Q: The target is a Streptomyces phosphatase, possibly just one domain of it: MIDPERTVAALDAFADRLASVAQRGAPVLLGTGHPHRLLGFYAELADALSAAGCEVLTPAQGHCVDITTRFGLRTHHLDYVRGVAVVREADAERAGCATGAHTHSPLPIRVALDAAAEAGGPLPELVIGDHGWVCGAGQLGFEAIGLADTDDPALFVGEAEGIVSVAVPVDDAVRSAYYRPLTRYVLNRACLSQ

The starting design is an 88-residue minibinder: SLERDKFTAILMLIFNSFYNEEVKDLDISEEEKELKAMKFLLKKVKNDKEKYKKSKKLKGSGEFKEFKSYFMNSDDEELKKIFKEIFG

Here is the predicted structure of the unmutated complex.
Amino acid sequence: MIDPERTVAALDAFADRLASVAQRGAPVLLGTGHPHRLLGFYAELADALSAAGCEVLTPAQGHCVDITTRFGLRTHHLDYVRGVAVVREADAERAGCATGAHTHSPLPIRVALDAAAEAGGPLPELVIGDHGWVCGAGQLGFEAIGLADTDDPALFVGEAEGIVSVAVPVDDAVRSAYYRPLTRYVLNRACLSQ
Amino acid sequence: SLERDKFTAILMLIFNSFYNEEVKDLDISEEEKELKAMKFLLKKVKNDKEKYKKSKKLKGSGEFKEFKSYFMNSDDEELKKIFKEIFG
Repeated sequence: MIDPERTVAALDAFADRLASVAQRGAPVLLGTGHPHRLLGFYAELADALSAAGCEVLTPAQGHCVDITTRFGLRTHHLDYVRGVAVVREADAERAGCATGAHTHSPLPIRVALDAAAEAGGPLPELVIGDHGWVCGAGQLGFEAIGLADTDDPALFVGEAEGIVSVAVPVDDAVRSAYYRPLTRYVLNRACLSQ
Repeated sequence: SLERDKFTAILMLIFNSFYNEEVKDLDISEEEKELKAMKFLLKKVKNDKEKYKKSKKLKGSGEFKEFKSYFMNSDDEELKKIFKEIFG
């Protein structure tokens, strides 16, 4: 069971990093491996950061990413929904227009960052998300912050090792609407509420 | 206010923690799961008020009032229904 006050302290640190990039109008890159639950949280952040003058990057849109499924490796495509990276299986394009596949893979962030670098930038000053998106960005030396499921140690290990700047402990298996109070608090603290 | 949003976030974290640890795997409907988690949250909030009612921290009893207002003013119609069924 999480300690809510420790999660709020982590949300404060998370919000302070958003405020910092917003103040500079910096490039940011958002993505999620858990779009069914968390896309709305990140999309509202992307909207607010864009309104504040940040460039919300969408590198490698449409690029292939091979992701392990229970049927073996399957080709997915990197796509952006309201500025948030998701992956969609190639044969599921009709059914997946609003949501993407669940994944812990760091390959989507590697594809996105490789494409941004090959195009000559811009590169993100902050990478926002969860799972392999955040861990992969941190391993590549980018500043990365995210939500971390309390049952998945990867982001917390990354935070302890200094490769993830902020890991916010949450329960990531609840309905998407239940994250709205967290979104509202983060945006208010970051002075991004409108 | 920022303090209201923080308090509401704390209450939802408690709700989400109970849902995830005690409720999500039960063989009952989603509505029943939400009711169980809401009842736990409200019992916990009530118990904490009784436990600390003599301290200055209990002068934040407005936190429960703000939590109630959050649910009643939420644009999540399912949460409003659950809250109303418990408290009338």

A: All structures and binding effects here are predicted, not measured, and could be mistaken.

Q: What happens when the binder's Asn16, in helix 1, is swapped to Tyr?

A: The candidate is expected to be a much weaker binder. Asn16 touches the target's Val174; Tyr also reaches Tyr178 and Tyr179 and hydrogen-bonds to the Tyr178 backbone. However, the binder's Asn20 loses its hydrogen bond to the target's Asp171, so the bulky ring may disturb its neighbors. The start remains the working design.

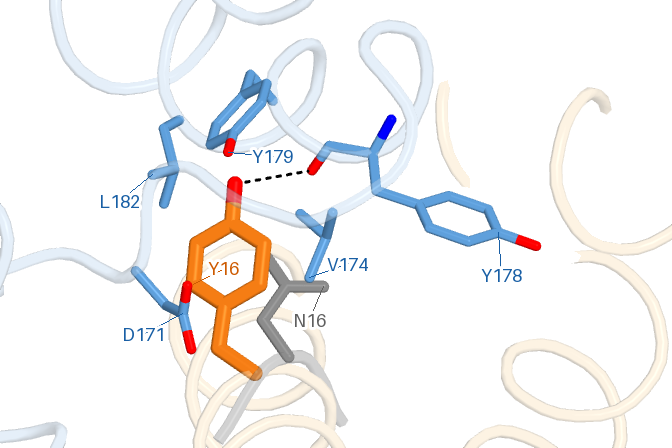
Asn16 to Tyr near Asp171, Val174, Tyr178 and Tyr179, with the old side chain gray, the new one orange and target residues blue. These views use one predicted model apiece and draw its polar contacts as dashes; the text counts only contacts that most of the models share.

Q: And Ser17 to Met, next door?

A: That is expected to reduce affinity, so Ser stays. Ser17 rests against the target's Met1 and makes a backbone hydrogen bond with Asp171. Met loses both and only grazes Ile2 and Asp171, suggesting that a long side chain fits poorly here.

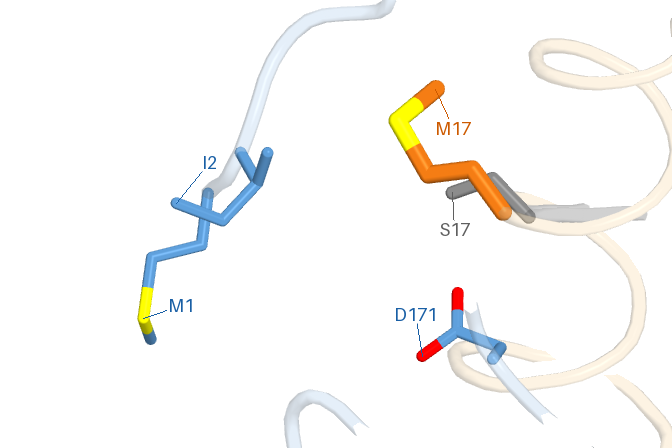
Ser17 to Met, with the target's Met1, Ile2 and Asp171.

Q: What about Lys6 to Arg, early in helix 1?

A: This candidate is expected to be a stronger binder and becomes the working design. Arg keeps Lys's packing against the target's Val8 and Tyr185, adding a salt bridge to Asp12 and a hydrogen bond to Tyr185. Its broad guanidinium group probably engages polar partners that Lys misses.

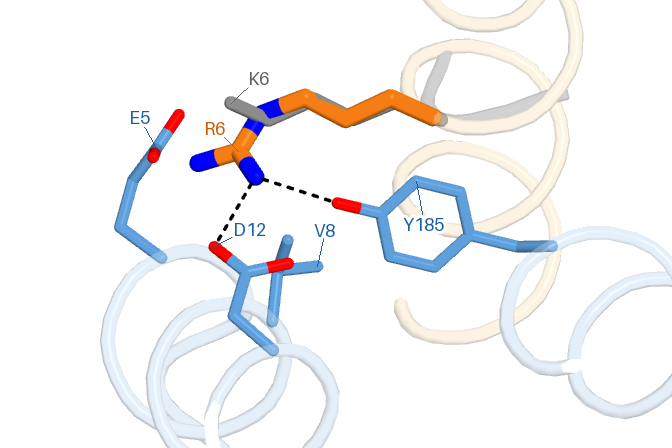
Lys6 to Arg, with the target's Glu5, Val8, Asp12 and Tyr185.

Q: Suppose Arg6 to Pro is combined with Phe15 to Tyr?

A: The pair is expected to reduce affinity sharply and is dropped. No reliable bound arrangement emerges. Pro cannot make Arg's polar bonds and tends to break helices, while Tyr adds a hydroxyl where Phe meets the target's Tyr178. Either could contribute.

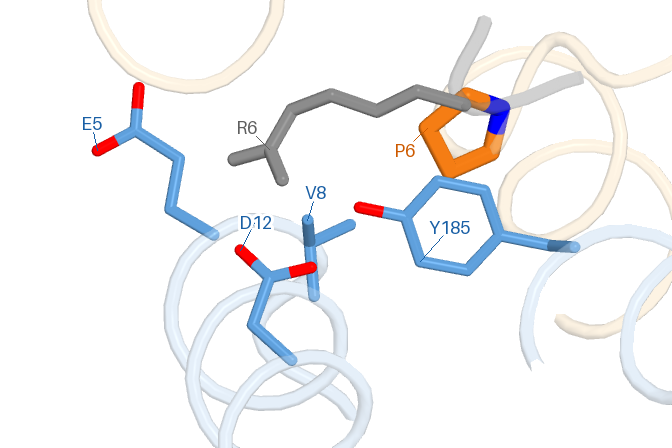
Arg6 to Pro, with the target's Glu5, Val8, Asp12 and Tyr185.

Q: How do Leu2 to Lys and Asn20 to Trp fare together?

A: A much weaker binder is expected, so neither is kept. Leu2 lies against the target's Tyr185, Asn188 and Arg189, whereas Lys finds no lasting partner, perhaps repelled by Arg189. Trp20 touches the target's Asp151, Asp171 and Ala173 but gives up Asn's hydrogen bond to Asp171. The two effects cannot be separated.

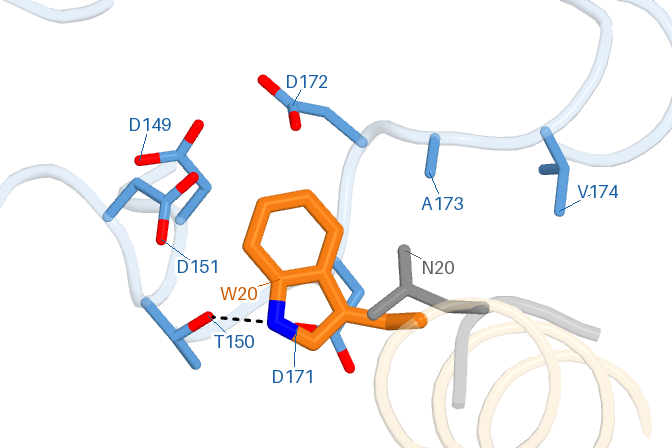
Asn20 to Trp, with target residues including Asp151, Asp171 and Ala173.

Q: What does Asn16 to Ile do?

A: It is expected to enhance affinity, and it joins Arg6 in the working design. In the Arg6 design, Asn16 touches the target's Val174 and hydrogen-bonds to the Tyr178 backbone. Ile trades that bond for packing against Val170, Asp171, Val174 and Tyr179. This largely hydrophobic patch seems to suit a nonpolar side chain more compact than Tyr. The binder's Lys24 also gains a salt bridge to the target's Asp151.

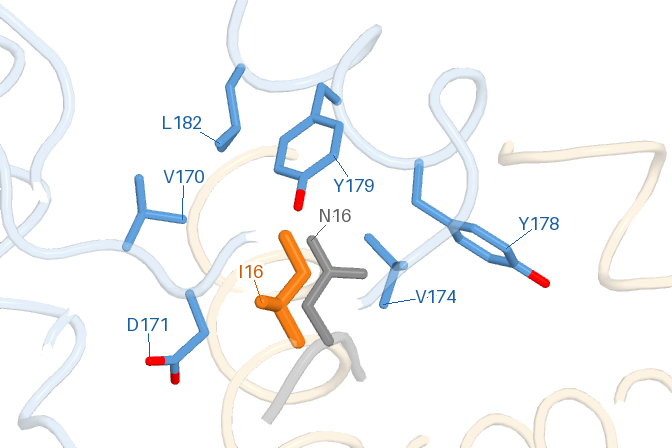
Asn16 to Ile, with target residues including Val170, Asp171, Val174 and Tyr179.

Q: And Asn20 to Leu, one turn along?

A: Affinity is expected to fall steeply, and Asn stays. Leu touches the target's Asp171, Ala173 and Val174 but cannot hydrogen-bond to Asp171, and the binder's Ile16 loses most of its packing. As with Trp, the acidic group is probably missing a polar partner.

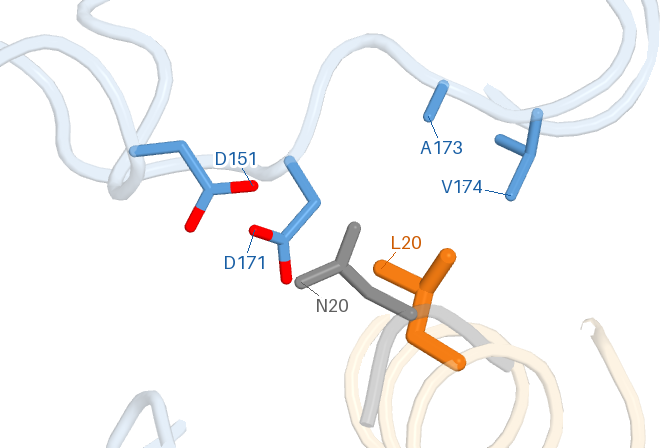
Asn20 to Leu, with the target's Asp151, Asp171, Ala173 and Val174.

Q: In helix 2, what comes of Glu34 to Trp?

A: The candidate is expected to be a weaker binder and is set aside. Both side chains pack against the target's Tyr178 and hydrogen-bond to it, but only Glu forms a salt bridge with Arg175. The binder's Glu85 loses its bridge to that arginine too, so charge pairing likely matters here.

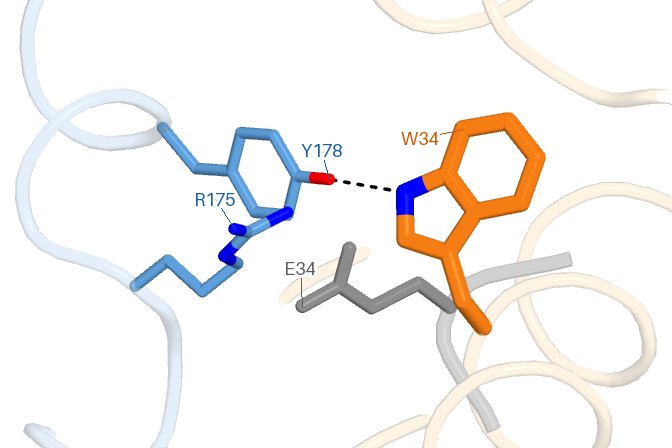
Glu34 to Trp, with the target's Arg175 and Tyr178.

Q: What about Met38 to Asp, in the same helix?

A: This swap is expected to reduce affinity greatly and is not kept. Met only brushes the target's Tyr178, and Asp makes no stable contact. The binder's Ile82, Glu85 and Ile86 also lose their hold on the target, hinting that a charge here unsettles the binder's own packing.

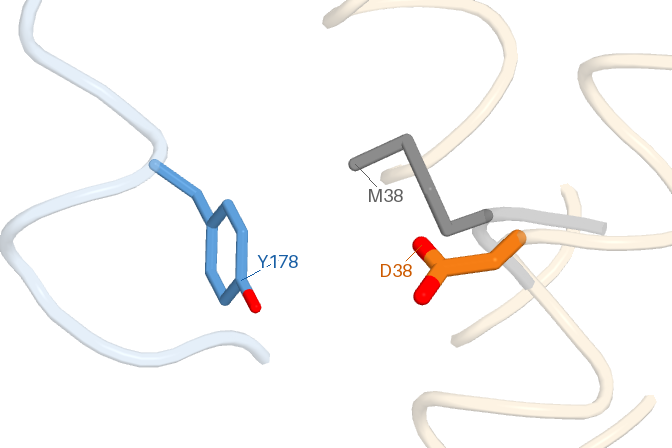
Met38 to Asp, with the target's Tyr178.

Q: Back in helix 1, what about Asp5 to Asn with Tyr19 to Phe?

A: Together they are expected to enhance affinity, and both enter the working design. Asn5 keeps Asp's contact with the target's Tyr185 but loses Arg184 and the hydrogen bond to Asn188. Phe19 covers the target's nonpolar Ala173 and Val174, as Tyr does. In helix 4, the binder's Glu66 gains a salt bridge to Arg180, and Tyr70 a hydrogen bond to the Ala177 backbone, though other contacts disappear. The swapped residues' own contacts don't explain the gain, and neither can be credited alone.

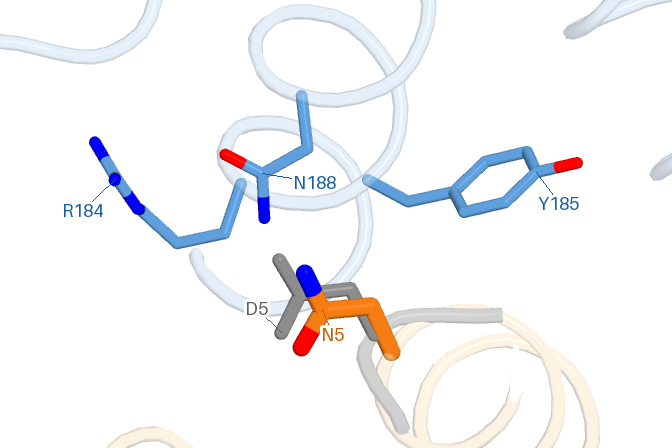
Asp5 to Asn, with the target's Arg184, Tyr185 and Asn188.

Q: What if that Tyr70 becomes Phe?

A: Affinity is expected to stay about the same, and the working design keeps Tyr. Phe loses the hydrogen bond to the target's Ala177 backbone but packs against that residue while retaining Tyr178 and Pro181. The ring seems to matter more than the hydroxyl.

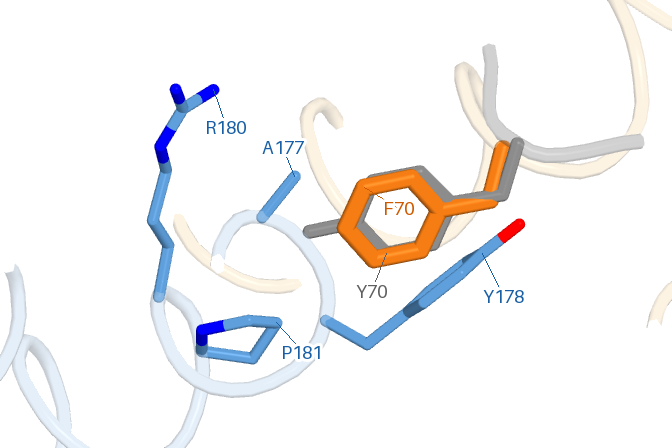
Tyr70 to Phe, with the target's Ala177, Tyr178, Arg180 and Pro181.

Q: And Glu21 to Ser together with Tyr70 to Phe?

A: The candidate is expected to be a comparable binder, and neither swap is adopted. Glu21 packs against the target's Met1 and hydrogen-bonds to its backbone, while Ser hardly reaches it. Phe70 behaves as before. In possible compensation, the binder's Phe18 now meets Met1, and Ser17 hydrogen-bonds to the target's Ile2 backbone.

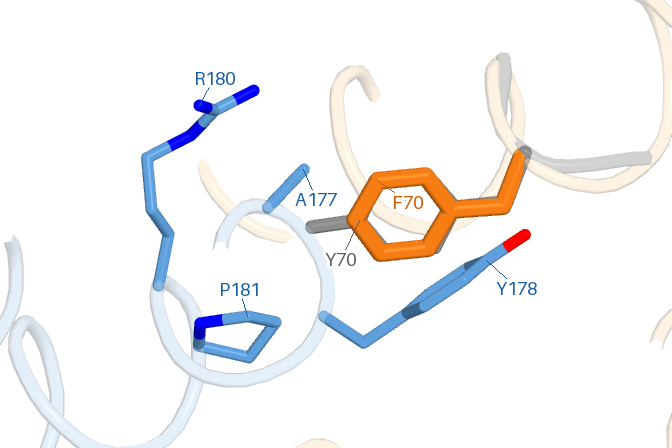
Tyr70 to Phe in the paired swap, with the target's Ala177, Tyr178, Arg180 and Pro181.

Q: How about Ala37 to Met in helix 2, with Lys49 to Pro in helix 3?

A: A far weaker binder is expected, and both are discarded. Neither position contacts the target consistently, before or after. Yet the binder's Ile10, Phe15 and Glu66 lose their packing against the target's Pro4, Val174 and Arg180, respectively. Added bulk or a helix-breaking proline could be distorting the fold.

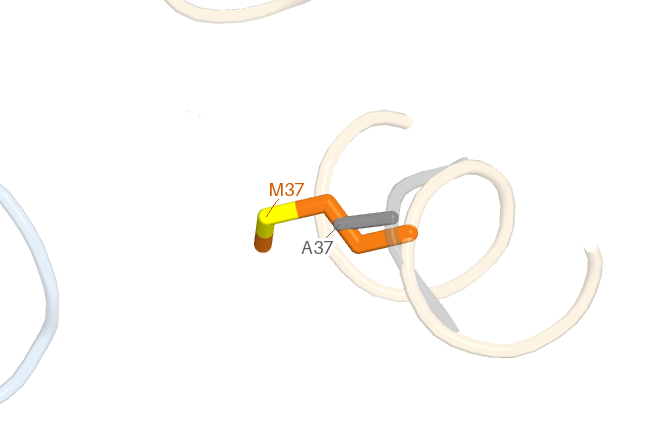
Ala37 to Met, with no target residue close enough to draw.

Q: What does Met38 to Leu do?

A: It is expected to leave affinity essentially unchanged, so Met stays. In the current working design Met packs against the target's Tyr178, which Leu only skims. Set beside the Asp result, this suggests that being nonpolar matters more here than that contact.

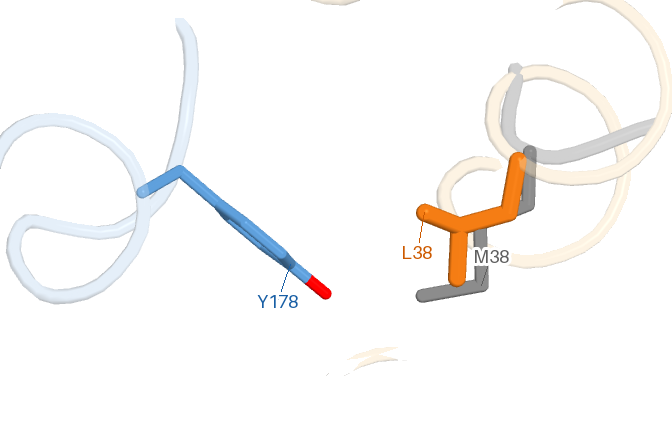
Met38 to Leu, with the target's Tyr178.

Q: And Ala37 to Met by itself?

A: It is expected to reduce affinity substantially, even without the proline, and Ala stays. Unlike Ala, Met reaches the target's Tyr178, but the binder's Glu34 stops packing on that ring, while Leu13 and Phe15 lose the target's Val170 and Val174. The larger side chain probably crowds its neighbors out of position.

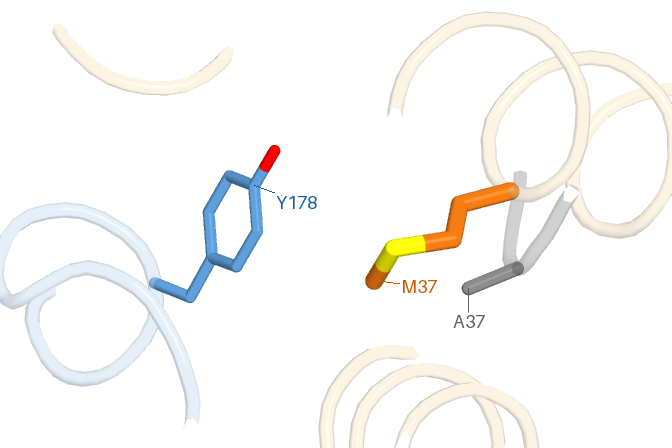
Ala37 to Met, with the target's Tyr178.

Q: What happens with Ile16 to Ala?

A: The candidate is expected to be a weaker binder, so Ile remains. Ala keeps only the target's Val174, losing Val170, Asp171 and Tyr179, and the binder's Leu13 also loses Val170. Ala appears too small for this patch, where Tyr appears too large.

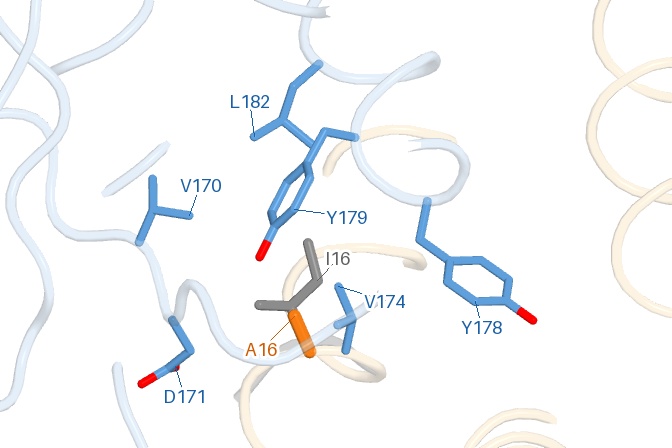
Ile16 to Ala, with target residues including Val170, Asp171, Val174 and Tyr179.

Q: Which design comes out best overall?

A: The one carrying Asp5 to Asn, Lys6 to Arg, Asn16 to Ile and Tyr19 to Phe, expected to be a much stronger binder than the start: SLERNRFTAILMLIFISFFNEEVKDLDISEEEKELKAMKFLLKKVKNDKEKYKKSKKLKGSGEFKEFKSYFMNSDDEELKKIFKEIFG

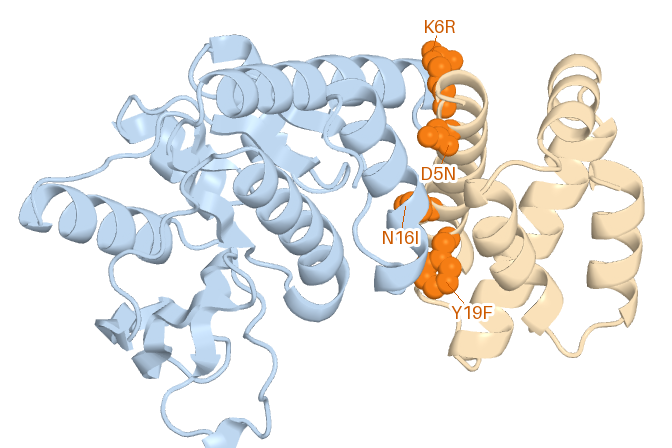
The final complex, with the target pale blue, the binder pale orange and side chains differing from the start as orange spheres.

Q: What does this target want from a binder?

A: The predictions favor a largely nonpolar face on helix 1. The binder's Leu2, Met12, Leu13, Phe15 and Phe19 cover target residues including Pro4, Val174, Tyr178, Pro181 and Tyr185. Position 16 does best with a medium-sized hydrophobic side chain, Ile, against the target's Val170, Val174 and Tyr179.

Around that face, they favor matched polar partners: Arg6 near the target's acidic Asp12 or, in the final model, Glu5; Asn20 hydrogen-bonding to Asp171; and Glu34 pairing with Arg175. The binder's Glu63 and Glu66 also pair with the target's Arg184 and Arg180. Position 70 accepts either Tyr or Phe, and position 38 either Met or Leu.

They disfavor bulk at binder positions 17 and 37, very large or very small residues at 16, hydrophobic replacements at 20 or 34, and a negative charge at 38. Helical prolines are suspect, though they appear only in paired swaps. An added contact seems to be worth little when it costs the neighboring residues theirs.